Q: The target is a DUF4332 domain-containing protein from Actinomycetes: MSNVDAAVSRSCEMAHVENDLARIKGIGPKHAEVLKSIGVDSVKELRHRNAEKLKEMIETRHGKVIGLSVAECEDWISQAKALDS

The starting antibody Fv, numbered sequentially along each chain, is: VH: DVQLQESGPSLVKPSQTLSLTCSVTGDSITSRLWSWIRKFPGNRLEYMGYVGSSGRTYYNPSLKSRISITRDTSKNQYYLDLNSVTTEDTATYYCANSPYGYWGQGTLVTVSA VL: DIVLTQSPATLSVTPGNSVSLSCRASQSVHDFLHWYQQKSHESPRLLIKYASELLSGIPSRFSGSGSGTDFTLSINSVETEDFGMYFCQQDFSDPDTFGGGTKLEIK

Predicted starting complex, target first:
């Protein structure tokens, strides 16, 4: 992790964590934009989702997303639940 | 293109299981999320549950102990079983592809002794 | 469950006039609010998805607006085929829920 990445993480904790979804392994900037567009804009919101429904919500808004599966959505949700709730 | 059609009995006795079939044409039931919805006398709609692309289900907590949704991918059909029915379960039952707004024609099921 | 409250319960209108139907959610559903029309002996027909997206084949006199908790379906210059029931639905949070409906009837 670069010094810039470390500074950004610390800054997000202090003032503005606009996208704490970056804490989820496998959620890149593009995935975060997609999730935000359907109202899933935080780890807290993500942990309450059902994987089948989450995939359906994404696909009905954005069409098929390459590499998106129910299993991947489950993995994201499991990580969200494992983070301090 | 996508068509859904409900089938099953129109009369069910109290305490029995209400069993319905949804036949889907124009799409594969393994590619989407498929739902059961019912409309009571007096125009109240209730979402009952769904089966998703992986075969996993969700049931409305109001029905969780009584409801089962299953599918047969070789027939392109999915099913509703509602156990221990009472007269309060009298309703028109719809199968639906919620995200695209496709609905079956609906089937009225009356629960009566 | 997210409660959707539709008002008014009944709306009487002379054809040619415009109307607005309200749907209020008990908590934010973002724009995951959809509008259906249901005529007697027919299945629900999806008119508007995501608060404001008009479905193909629906007349342009229908429009939707709102986000979060307050939503409106508008019908400009009501036609006789528009009379019937109108429901809002949210699918943001499980379970999906429906409003109690607004009956649009001839005055």
């Amino acid at each position: 992790m670069s010094n810039v990445d470390a500074a950004v993480s610390r800054s997000c904790e202090m003032a503005h964590v606009e996208n704490d979804l970056a804490r989820i392994k496998g959620i890149g900037p593009k995935h975060a934009e997609v999730l935000k567009s359907i109202g899933v804009d935080s780890v807290k919101e993500l942990r309450h989702r059902n994987a089948e429904k989450l995939k359906e919500m994404i696909e009905t808004r954005h069409g098929k997303v390459i590499g998106l599966s129910v299993a991947e959505c489950e993995d994201w949700i499991s990580q969200a639940k494992a983070l301090d709730s | 293109d996508v068509q859904l059609q409900e089938s099953g009995p129109s009369l069910v006795k109290p305490s029995q299981t209400l069993s319905l079939t949804c036949s889907v044409t124009g799409d594969s039931i393994t590619s989407r999320l498929w739902s059961w919805i019912r409309k009571f006398p007096g125009n109240r709609l209730e979402y009952m549950g769904y089966v998703g692309s992986s075969g996993r289900t969700y049931y409305n907590p109001s029905l969780k102990s009584r409801i089962s949704i299953t599918r047969d991918t070789s027939k392109n059909q999915y099913y509703l079983d509602l156990n221990s029915v009472t007269t309060e379960d009298t309703a028109t039952y719809y199968c639906a592809n919620s995200p695209y707004g496709y609905w079956g024609q609906g089937t009225l099921v009356t629960v009566s002794a | 469950d997210i409660v959707l409250t539709q008002s008014p319960a009944t709306l009487s209108v002379t054809p040619g006039n415009s109307v607005s139907l309200s749907c209020r959610a008990s908590q934010s559903v973002h724009d995951f609010l959809h509008w259906y029309q249901q005529k007697s002996h027919e299945s629900p027909r999806l008119l508007i998805k995501y608060a404001s997206e008009l479905l193909s084949g629906i007349p342009s006199r229908f429009s939707g607006s709102g986000s979060g908790t307050d939503f409106t379906l508008s019908i400009n210059s009501v036609e006789t085929e528009d009379f019937g029931m109108y429901f809002c639905q949210q699918d943001f949070s499980d379970p999906d829920t429906f409003g109690g409906g607004t009956k649009l009837e001839i005055k």

A: Every structure and outcome here is a prediction, and none rests on a binding measurement.

Q: In CDR-L1, VL D31 forms a salt bridge with target R61. What does VL D31G do?

A: The mutant underperforms the starting design in silico, so the start remains the incumbent. Glycine makes no lasting contact, and the missing charge pair probably explains the cost.

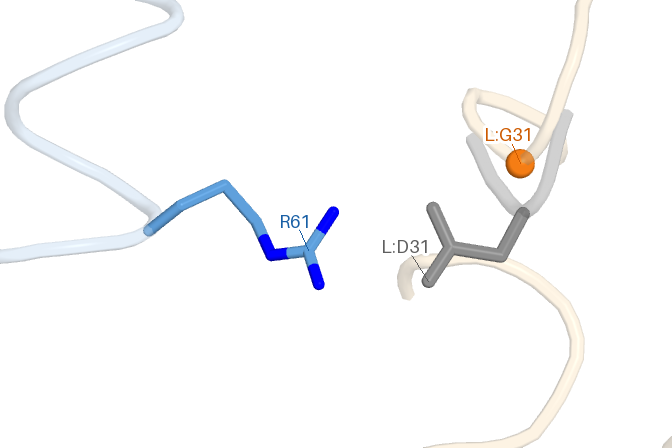
VL D31G near target R61, with the old side chain gray, the new one orange and target residues blue. These views use one predicted model apiece and draw its polar contacts as dashes; some don't hold up in repeat predictions, and the text doesn't count them.

Q: VL F92, in CDR-L3, rests against target G39 and R49, with a backbone hydrogen bond to R49. How does VL F92S fare?

A: It is predicted to bind far more weakly and is dropped. Serine keeps the backbone bond but loses the packing, and VL Y50 loses its hydrogen bond to target T60. The ring's broad surface seems important against these target loops.

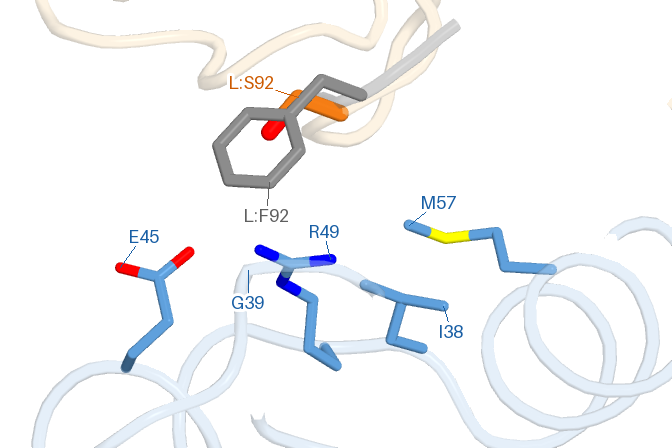
VL F92S beside target G39, E45 and R49.

Q: VH S54, in CDR-H2, hydrogen-bonds to target E52 and touches V70. What about VH S54D?

A: This is computed to be unfavorable, so serine stays. Aspartate retains the backbone bond but loses the other hydrogen bond, and its negative charge probably repels target E52.

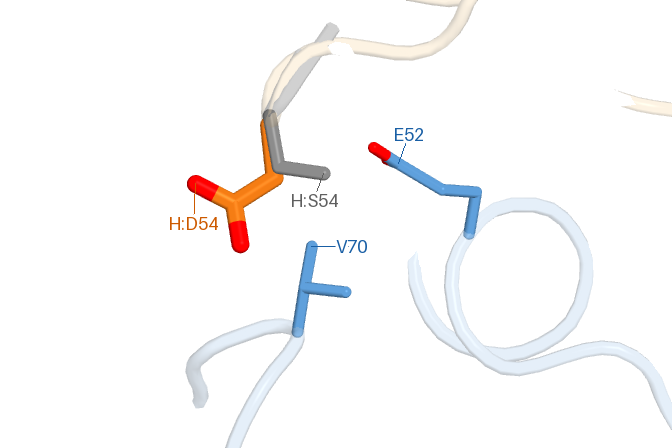
VH S54D with target E52 and V70.

Q: VL S93, in CDR-L3, has no consistent target contact. What happens with VL S93D?

A: The mutant is predicted to bind more tightly and becomes the incumbent. Aspartate gains a salt bridge to target R49 and a hydrogen bond to H48, which apparently outweigh its closeness to negatively charged E45.

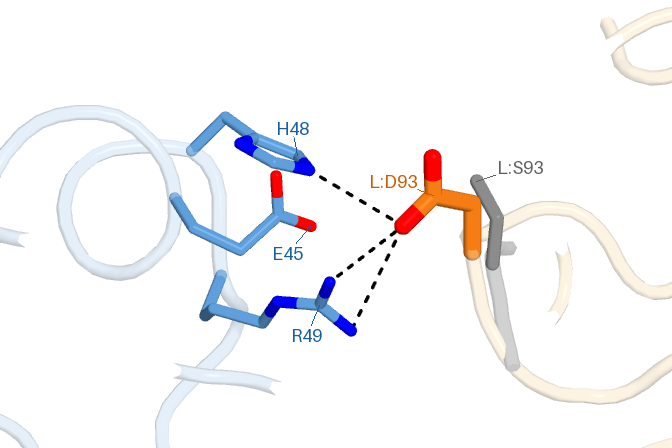
VL S93D among target E45, H48 and R49.

Q: VL F32, in CDR-L1, lies against target I38, M57 and R61. How does adding VL F32L turn out?

A: It outperforms the incumbent in silico and is carried forward. Leucine touches only target I38, but VL E53 gains a salt bridge to R61, VH L33 a backbone bond to E56, and VH P99 contact with T60, while some other contacts disappear. The smaller side chain may let neighboring loops settle better.

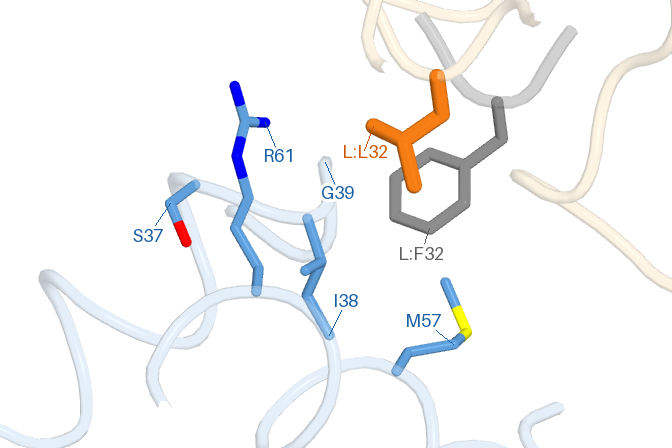
VL F32L facing target I38, M57 and R61.

Q: VH P99, in CDR-H3, now touches target T60. Does VH P99M matter?

A: It is predicted to be tolerated without benefit, so proline stays. Methionine reaches target K53, E56, M57 and T60, but VH R32 loses its salt bridge to E56, possibly offsetting the added packing.

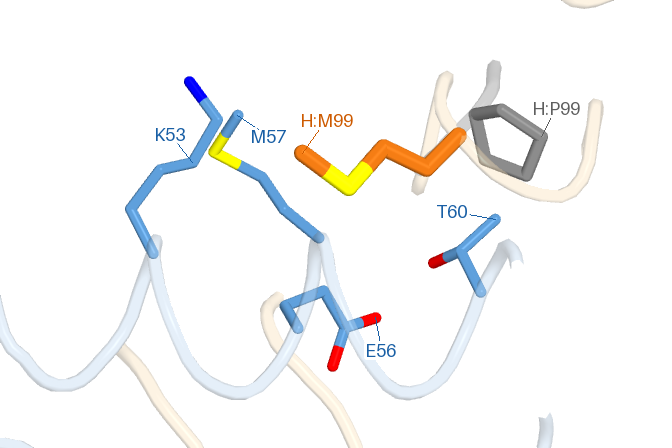
VH P99M alongside target K53, E56, M57 and T60.

Q: In the incumbent, VL F92 contacts target G39 and E45 and keeps its backbone bond to R49. What about VL F92H?

A: The mutation is predicted to destabilize the complex and is discarded. Histidine adds a hydrogen bond to the target G39 backbone but leaves E45, while VL D93 loses its hold on H48. As with serine, a more polar residue seems a poor substitute for phenylalanine.

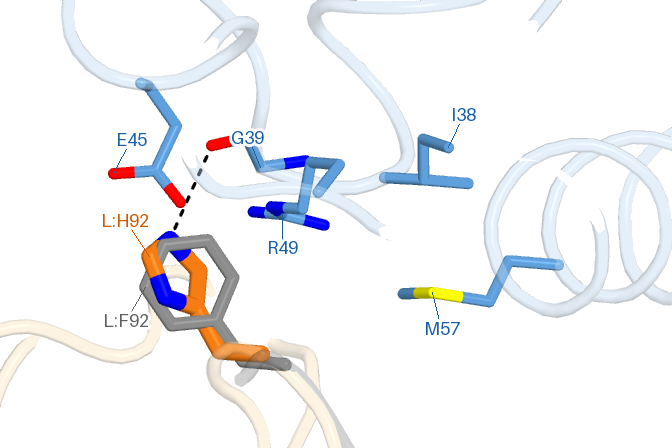
VL F92H near target G39, E45 and R49.

Q: VH L33, in CDR-H1, meets target K53 and E56, with a backbone bond to E56. What follows from VH L33M?

A: Predicted binding is essentially unchanged, and leucine is retained. Methionine, similarly hydrophobic, makes the same contacts.

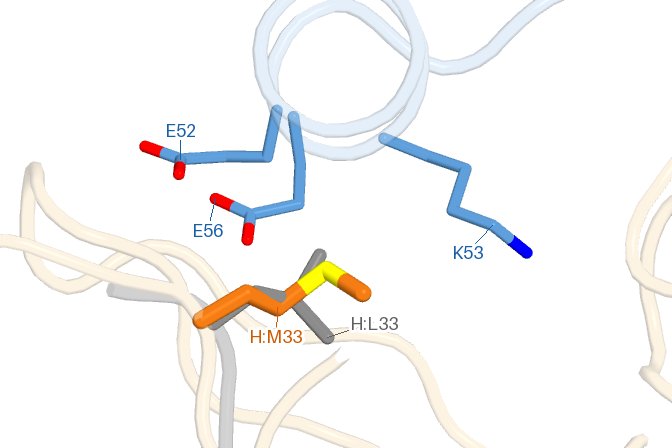
VH L33M beside target K53 and E56.

Q: VL D91, in CDR-L3, only grazes target K53 and M57. And VL D91F?

A: It is computed to be neutral and is not adopted. Phenylalanine makes equally marginal contact, suggesting that this side chain contributes little.

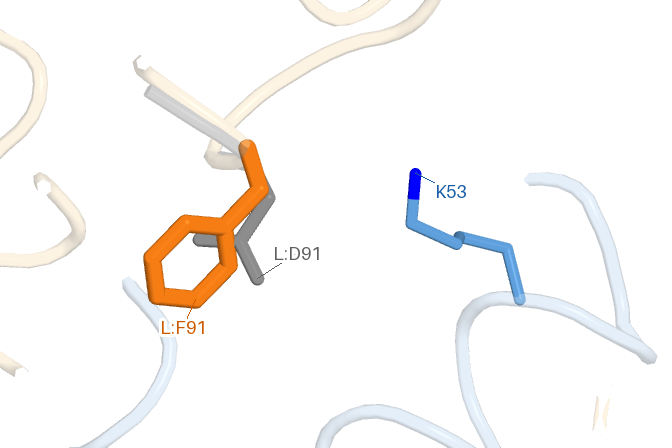
VL D91F with target K53.

Q: VH R56, in CDR-H2, leans on target E52 and forms a salt bridge with E74. How does VH R56K compare?

A: The two are about level in silico, so the incumbent stands. Lysine preserves the charge and both contacts. It adds a backbone bond to target E52, perhaps balanced by VH S53 losing a hydrogen bond there.

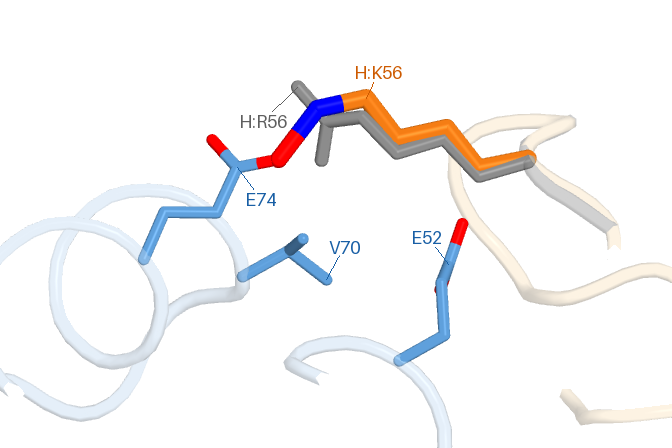
VH R56K near target E52, V70 and E74.

Q: VH Y100, in CDR-H3, makes no persistent contact. What does VH Y100R bring?

A: No clear change in affinity is predicted, and tyrosine stays. Arginine pairs with target E56 and hydrogen-bonds to T60, but VH R32 loses its own bridge to E56. One arginine may simply replace the other.

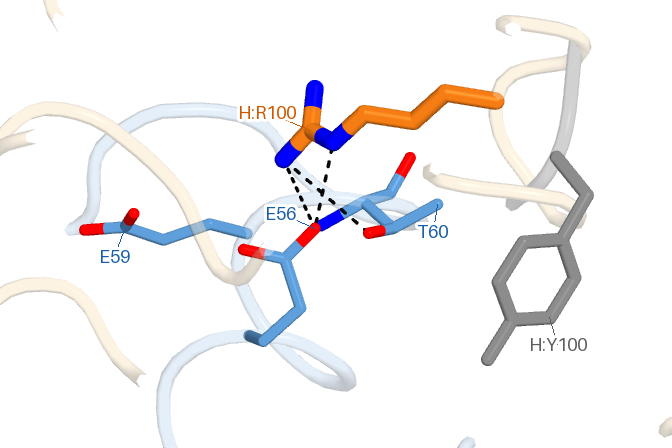
VH Y100R by target E56, E59 and T60, with the old binder overlaid on the new pose.

Q: VL L32 sits against target I38. What is the effect of VL L32Y?

A: Weaker binding is predicted, so leucine remains. Tyrosine hydrogen-bonds to the target I38 backbone and reaches M57, yet VH L33 loses its backbone bond to E56, VH P99 its T60 contact and VH R56 its E74 bridge. With phenylalanine also behind leucine, aromatic bulk here may disturb the fit elsewhere.

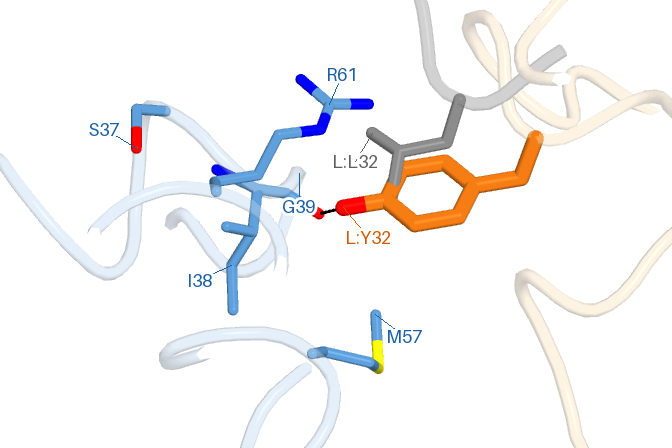
VL L32Y facing target I38, M57 and R61.

Q: VL D94, in CDR-L3, has a salt bridge to target K53. How does VL D94P do?

A: It is predicted to be severely damaging and is rejected. Proline loses the bridge and merely brushes target R49, while the contacts from VL D93 to H48 and VH R32 to E56 also go. Besides removing a charge, proline may distort the loop.

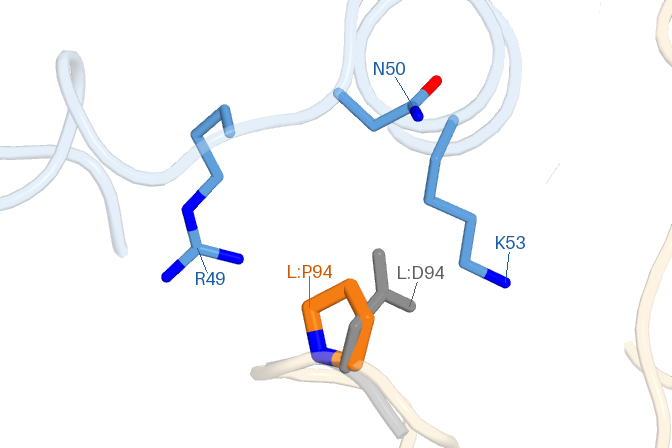
VL D94P among target R49, N50 and K53.

Q: VH S54 still hydrogen-bonds to target E52. What about VH S54R?

A: The computed effect is neutral, leaving the incumbent in place. Arginine keeps the backbone bond and trades the other hydrogen bond for packing against target E52 and V70. This suggests that aspartate's problem is its charge.

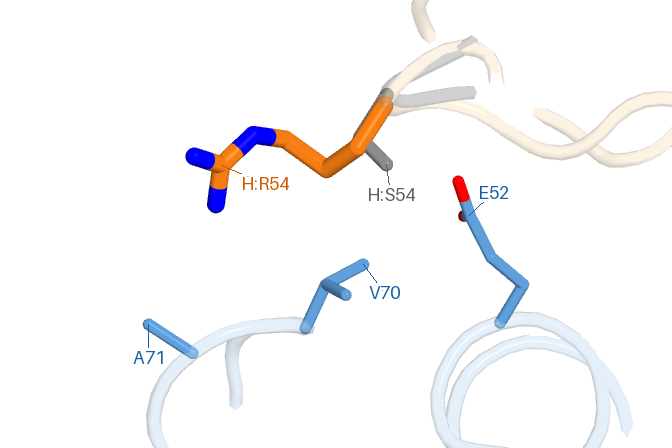
VH S54R beside target E52, V70 and A71.

Q: VL H30, in CDR-L1, covers target G39. What happens with VL H30F?

A: The mutant roughly matches the incumbent in silico and is not kept. Phenylalanine covers the same glycine, so either ring appears sufficient.

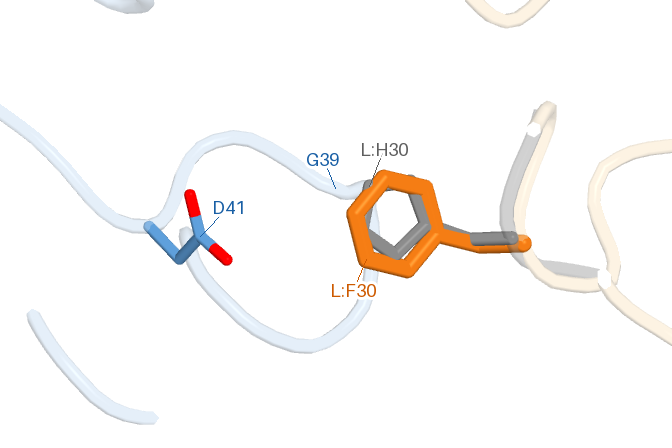
VL H30F near target G39 and D41.

Q: Given the contacts of VH R56 with target E52 and E74, how does VH R56S fare?

A: It is predicted to be tolerated, with no gain, so arginine stays. Serine still touches target E52 but loses the E74 salt bridge, which therefore looks dispensable.

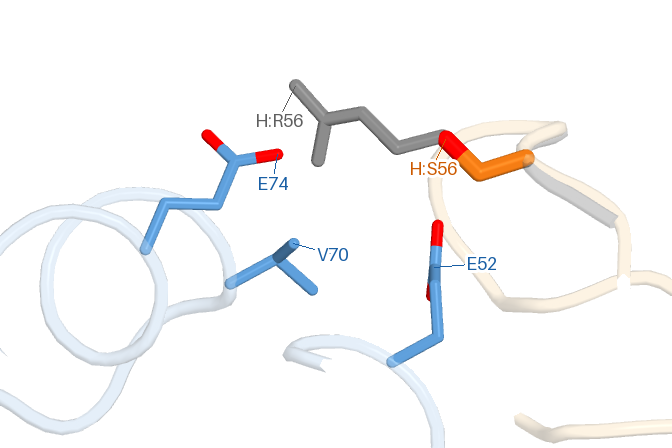
VH R56S with target E52, V70 and E74.

Q: And VH S54T, at the serine that hydrogen-bonds to target E52?

A: Modelled binding is about the same, and serine is retained. Threonine's hydroxyl preserves the bonding, while extra packing against target E52 and V70 brings no evident benefit.

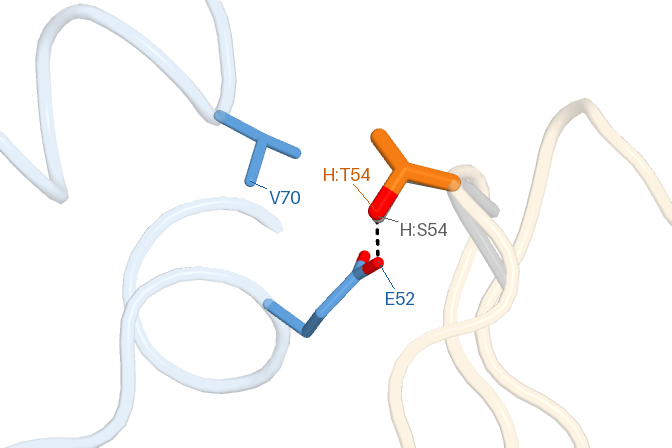
VH S54T next to target E52 and V70.

Q: Which design is best overall?

A: The one carrying VL S93D and VL F32L, which far outperforms the start in silico and has a confidently predicted interface: VH: DVQLQESGPSLVKPSQTLSLTCSVTGDSITSRLWSWIRKFPGNRLEYMGYVGSSGRTYYNPSLKSRISITRDTSKNQYYLDLNSVTTEDTATYYCANSPYGYWGQGTLVTVSA VL: DIVLTQSPATLSVTPGNSVSLSCRASQSVHDLLHWYQQKSHESPRLLIKYASELLSGIPSRFSGSGSGTDFTLSINSVETEDFGMYFCQQDFDDPDTFGGGTKLEIK

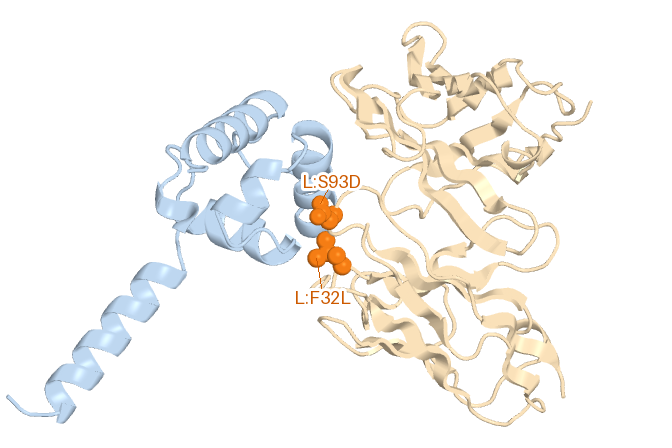
The final complex, with the target pale blue, the binder pale orange and side chains differing from the start as orange spheres.

Q: What does this target want from a binder?

A: The predictions favor acidic VL residues facing the target's basic ones: VL D31 and VL E53 at R61, VL D93 at R49, and VL D94 and VL D96 at K53. For VL E53 and VL D96, the evidence is contacts alone. They also favor phenylalanine at VL 92, over target G39, and leucine at VL 32, against target I38.

VH looks more permissive. VH S53 and VH S54 hydrogen-bond to target E52, VH R32 pairs with E56, and leucine or methionine at VH 33 covers K53 and E56. The extra CDR-H3 contacts tried bring no predicted gain. The predictions favor avoiding negative charge at VH 54, aromatic bulk at VL 32, polar replacements at VL 92, glycine at VL 31 and proline at VL 94.